Minibinder variants against GrpE

The target is GrpE from Negativicutes, a nucleotide exchange factor for the chaperone DnaK. The site is a largely hydrophobic helical surface and the strands beside it.

Target sequence: MSENKEANSCEQELVLDAEEKEAAVDGAEAAGAGAASETEVERLLALVEEKNQLVNEQIDRFKRLQADFENFKRRTRQEKEELSNIVAQNILVEILPVIDNFERALQSAAAQDAASVLAGVQMIYRQFAGVMDKVGLTAIEAVGKPFDPQQHEAVMRVEDPEQPDGTIAEELQKGYSVRGKVIRPSMVKVVSN

Starting binder, 63 residues with two helices: SNMTLSEKLVKIRETYEKAMARVAELIAEAKKSGGDEAKRLLLEALGVLLSALYSIADILSSQ

All structures and changes in binding described here are computed, not measured. Each round makes replacements in the current lead, the best binder so far.

Round 1. If we introduce L42I+I56F, should we expect the starting binder to improve? Prediction: No, expect a large decline. In the binder's second helix, L42 rests against target V117, L118 and V121, and I56 against target I95 and F128. The variant cannot be placed reliably on the target, so its contacts are unknown, and neither replacement can be blamed alone.

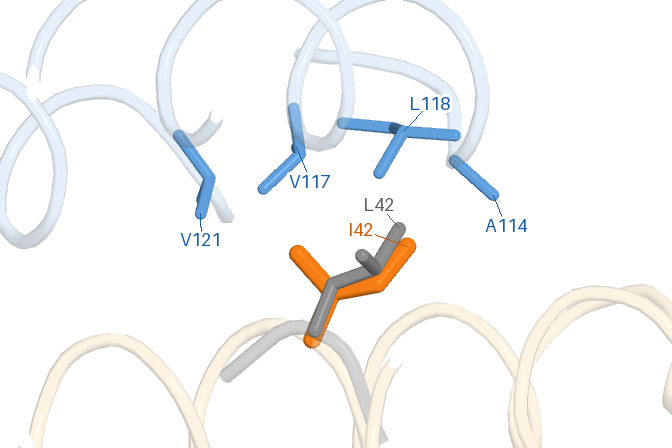
L42I beside target A114, V117, L118 and V121, with the old side chain gray, the new one orange and target residues blue. These views use one predicted model apiece and draw its polar contacts as dashes; the description keeps to bonds found in a majority of the models.

Round 2. Following L42V, how does modelled binding compare with the current lead's? Prediction: It is worse. Again there is no trustworthy model of the complex. Valine, like isoleucine, branches next to the backbone, so leucine may better suit both the helix and the reach to target V117, L118 and V121.

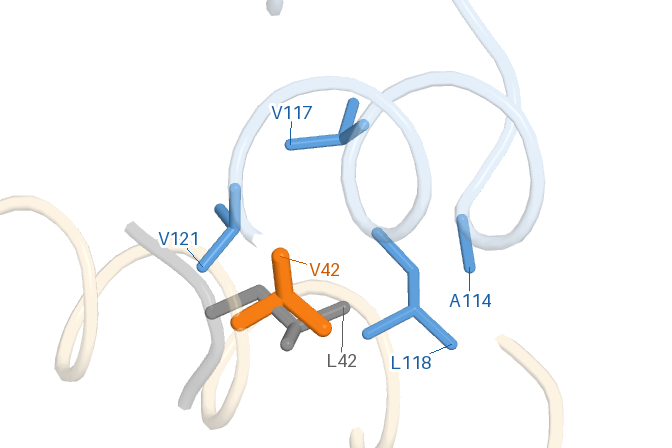
L42V with target A114, V117, L118 and V121.

Round 3. What does S6N do to the predicted strength of the complex? Prediction: It strengthens it. In the binder's first helix, serine only grazes target I183, whereas the longer asparagine settles against it, which plausibly explains the gain. S6N is carried forward.

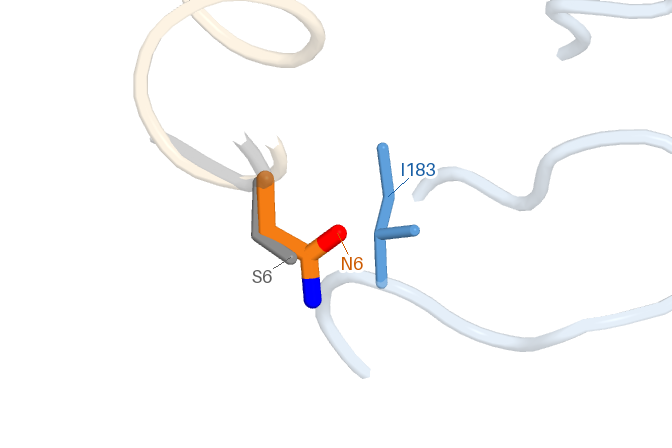
S6N with target I183.

Round 4. Is the K31Y variant expected to outperform the current lead? Prediction: No, it is on par. Both side chains lie against target L118 from the first helix. Contacts shift elsewhere, but the ring seems to offer little beyond lysine's hydrocarbon stem, and K31 stays.

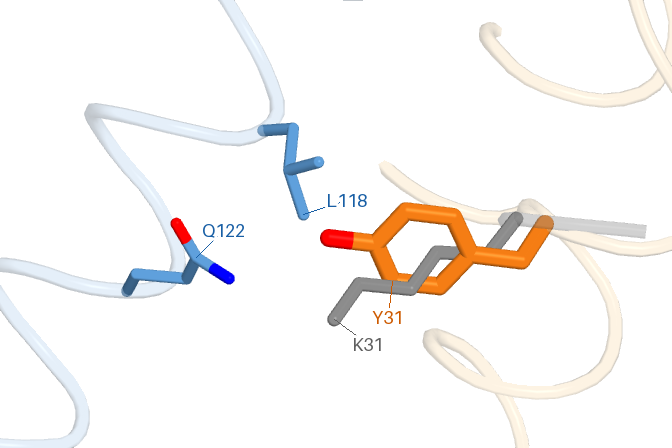
K31Y with target L118 and Q122, the old binder laid onto the new pose.

Round 5. If we introduce Y16F, should we expect an improvement? Prediction: No, expect a large decline. Either ring on the first helix meets target F128, A129 and M132. Elsewhere, binder L9 leaves target I183, and binder E17 loses its hydrogen bond to target Y176. Tyrosine's hydroxyl appears to matter, though the local contacts do not show why.

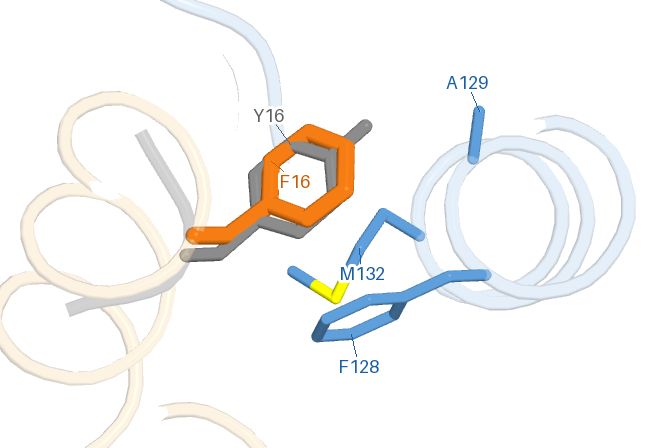
Y16F with target F128, A129 and M132.

Round 6. Following G35S, how does computed binding compare with the current lead's? Prediction: It is comparable. This binder loop position only brushes target A114 with either residue, so a small polar side chain probably has little to engage. Glycine stays.

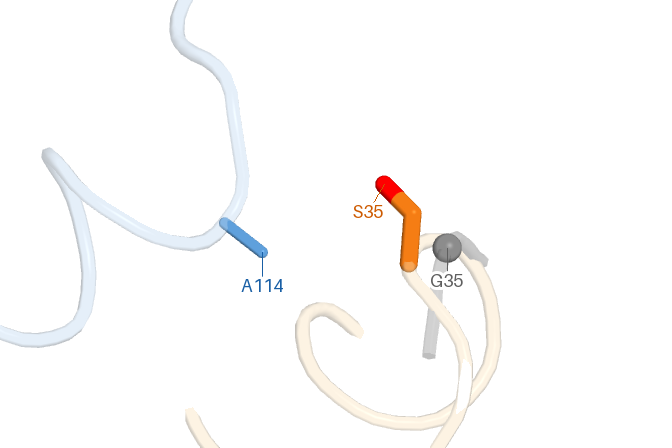
G35S with target A114.

Round 7. What does L9V do to the modelled strength of the complex? Prediction: It weakens it greatly. Valine keeps leucine's target partners, L137, V178 and I183, but its first-helix neighbours L5, V10 and E14 lose packing against target S84, I183 and Y176, respectively. The shorter side chain may change how this helix sits.

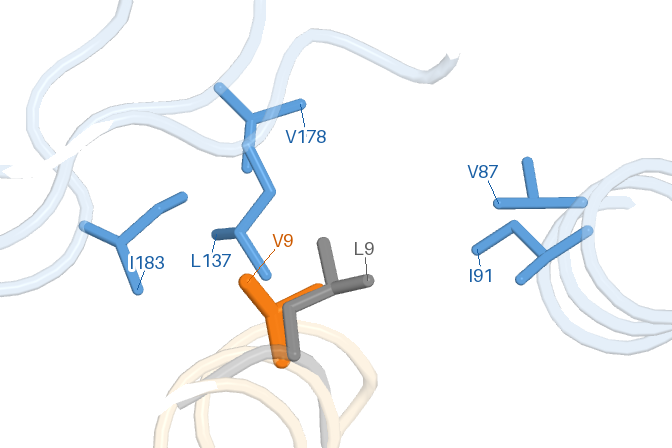
L9V with target V87, I91, L137, V178 and I183.

Round 8. Is the N6M variant predicted to outperform the current lead? Prediction: No, it falls far short. Methionine touches target I183 as asparagine does, and binder I12 gains contact with target M132. These contacts do not explain the loss.

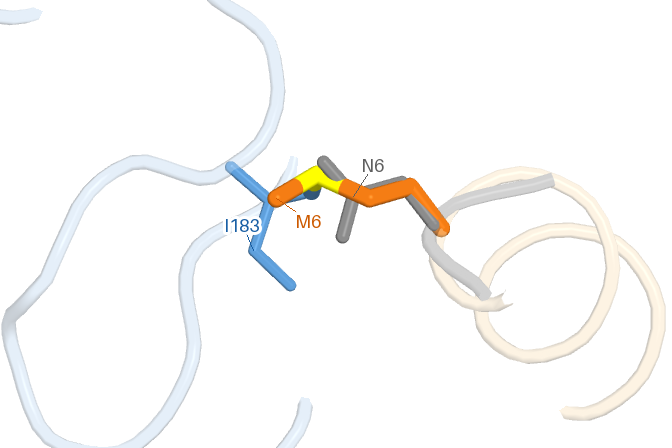
N6M with target I183.

Round 9. If we introduce E14Y+L46I, should we expect the binder to improve? Prediction: No, expect a decline. Binder E14 leans on target Y176 and forms a salt bridge with target R184, while uncharged tyrosine loses the bridge and scarcely reaches Y176. In the second helix, I46 keeps target F102 and V121 and adds L106, but binder L42 loses target V121. The missing charge pair is a plausible cost, though neither replacement is tested alone.

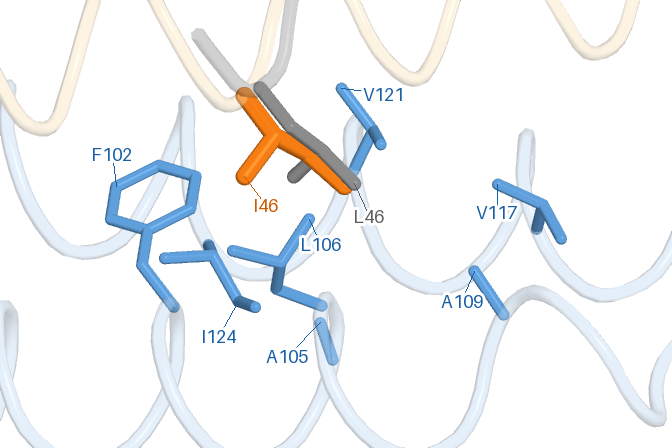
L46I with surrounding target residues, including F102, L106 and V121.

Round 10. Following A38S, how does predicted binding compare with the current lead's? Prediction: It is about the same. Alanine and serine both make only glancing contact with target A114 from the second helix, so the added hydroxyl probably finds no useful partner. Alanine stays.

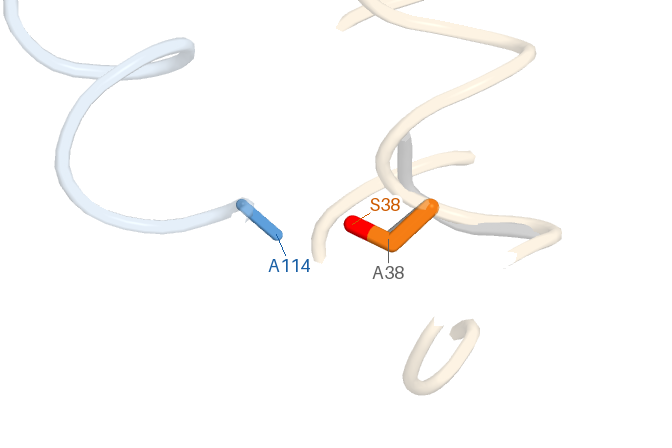
A38S with target A114.

Round 11. What does R13Y+A38L do to the computed strength of the complex? Prediction: It weakens it. Binder R13, in the first helix, lies along target L137 and Y176 and hydrogen-bonds to the L137 backbone. Tyrosine instead meets target T138, A139 and Y176 without that bond, while binder L38 makes fuller contact with target A114. The lost bond may outweigh the added packing, but the two effects are not separated.

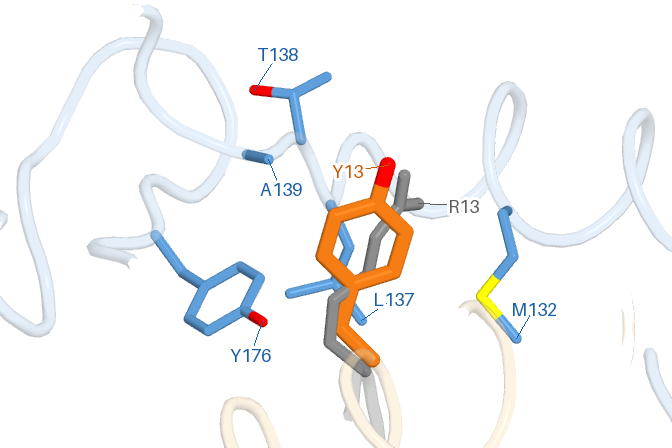
R13Y with target M132, L137, T138, A139 and Y176.

Round 12. Is the L5I+V23T variant expected to outperform the current lead? Prediction: Yes, it does better. In the first helix, position 5 keeps target S84 and trades V87 for N85, while threonine, similar in shape to valine, stays against target Y125. Binder N6 gains a hydrogen bond to target S84, and binder L9 reaches target S84 and A88. The start of the helix may sit more snugly, though neither replacement earns the credit alone. Both are carried forward.

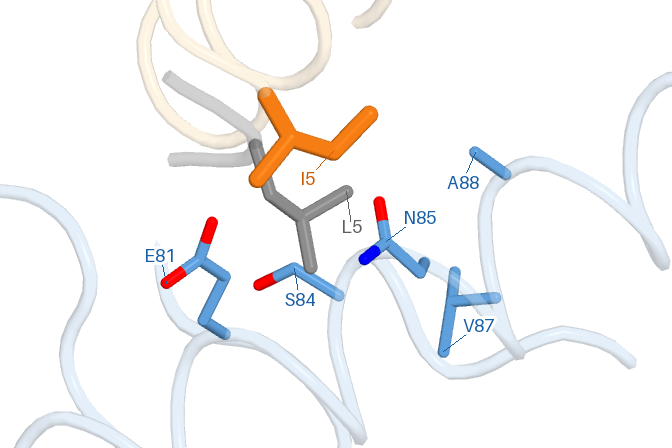
L5I with target E81, S84, N85, V87 and A88.

Round 13. If we introduce Y16V, should we expect an improvement? Prediction: No, expect a large decline. Valine retains target F128 and M132 but loses A129. Binder I12 and R13 now touch target M132, while binder N6 and L9 give up the contacts gained in round 12. Since phenylalanine also fares badly, hydrophobic contact alone seems insufficient here.

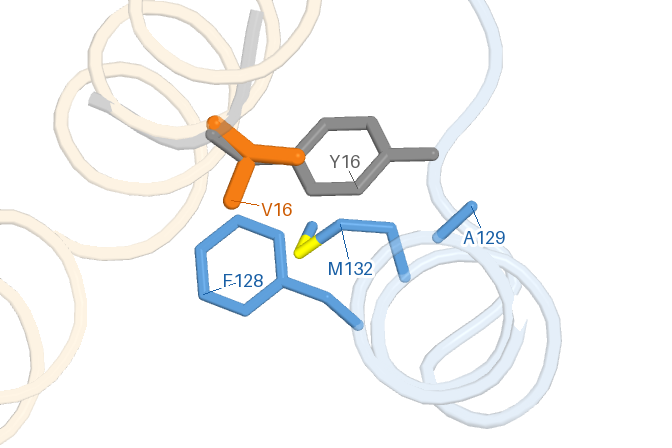
Y16V with target F128, A129 and M132.

Round 14. Following V10M+L46I, how does modelled binding compare with the current lead's? Prediction: It is worse. Position 10 still meets target Y176, I183 and R184, and position 46 still meets target F102, L106 and V121. However, binder I27, L49 and A52 part from target L118, I124 and F128, respectively, suggesting that the new shapes disturb packing elsewhere. L46I also appears in round 9's decline, but is never isolated.

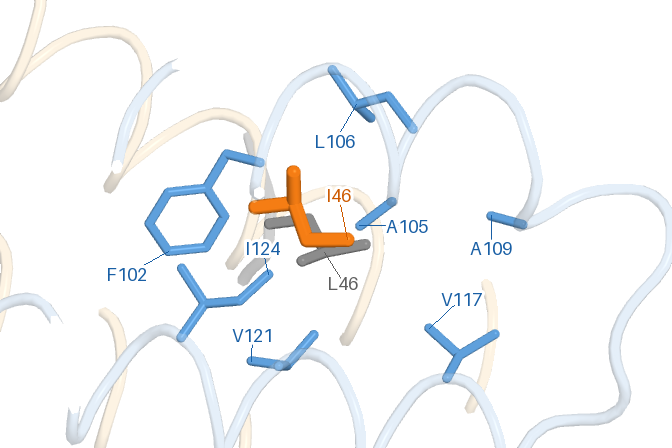
L46I with nearby target residues, including F102, L106, V121 and I124.

Round 15. What does L50G do to the predicted strength of the complex? Prediction: It strengthens it. Leucine in the second helix presses against target F102, which glycine hardly reaches. Binder Y54 now meets that ring, and binder L46 and I5 gain target A105 and V87, respectively, although binder N6 and L9 lose their round 12 gains. Removing bulk may let neighbouring side chains fit better, despite glycine's usual cost in a helix. L50G is carried forward.

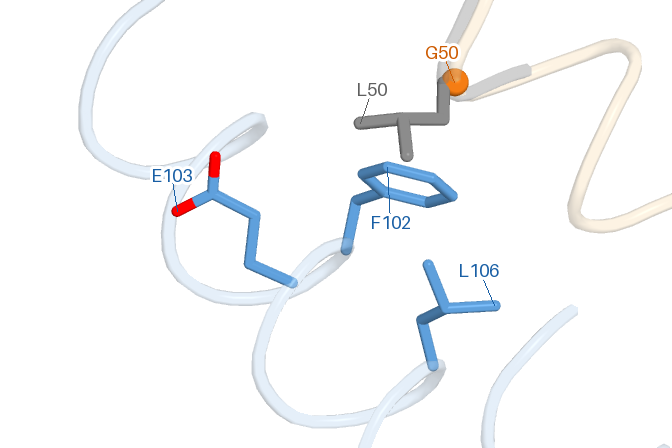
L50G with target F102, E103 and L106.

Round 16. Is the N6M+L9K variant predicted to outperform the current lead? Prediction: No, it underperforms. Position 6 stays against target I183, but lysine exchanges leucine's target partners, L137 and I183, for V135. Binder V10 also loses target I183 and R184. A charge probably suits this hydrophobic patch poorly, although N6M is unfavorable alone and may contribute.

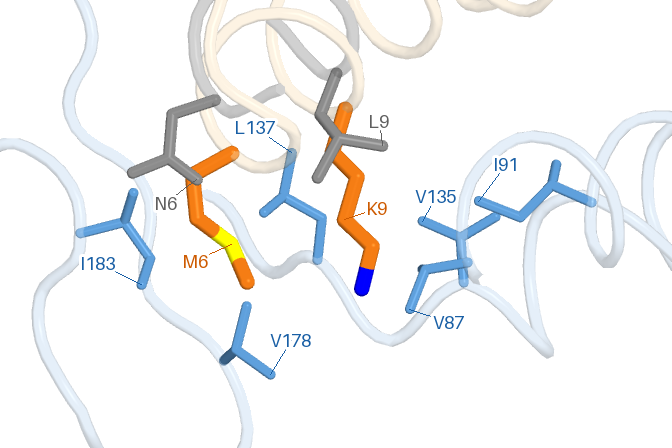
N6M+L9K with target V87, I91, V135, L137, V178 and I183.

The best design overall carries L5I+S6N+V23T+L50G. It has a confidently modelled interface and is predicted to bind far better than the starting binder.

Final sequence: SNMTINEKLVKIRETYEKAMARTAELIAEAKKSGGDEAKRLLLEALGVLGSALYSIADILSSQ

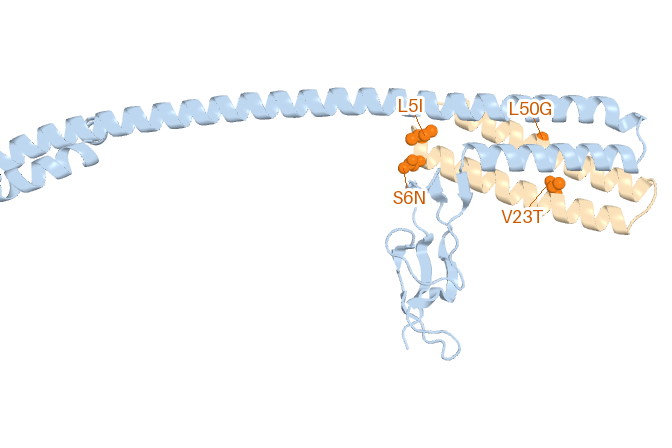
The whole final complex, with the target pale blue, the binder pale orange and side chains that differ from the start as orange spheres.

What does this target want from a binder? In the first helix, the predictions favor asparagine at 6 beside target I183, leucine at 9 against target L137 and I183, and tyrosine at 16 against target F128, A129 and M132. Binder I5 and T23 are favored as a pair. Paired replacements also suggest keeping binder R13 for its bond to the target backbone and binder E14 for its salt bridge to target R184.

In the second helix, the predictions favor leucine at 42, tentatively leucine at 46, and glycine over leucine at 50, beside target F102. Binder L53, Y54, I56 and L60 extend the modelled hydrophobic contact, though none is varied alone. The single replacements at 31, 35 and 38 make little difference. The predictions argue against methionine at 6, valine and probably lysine at 9, phenylalanine or valine at 16, and branching next to the backbone at 42.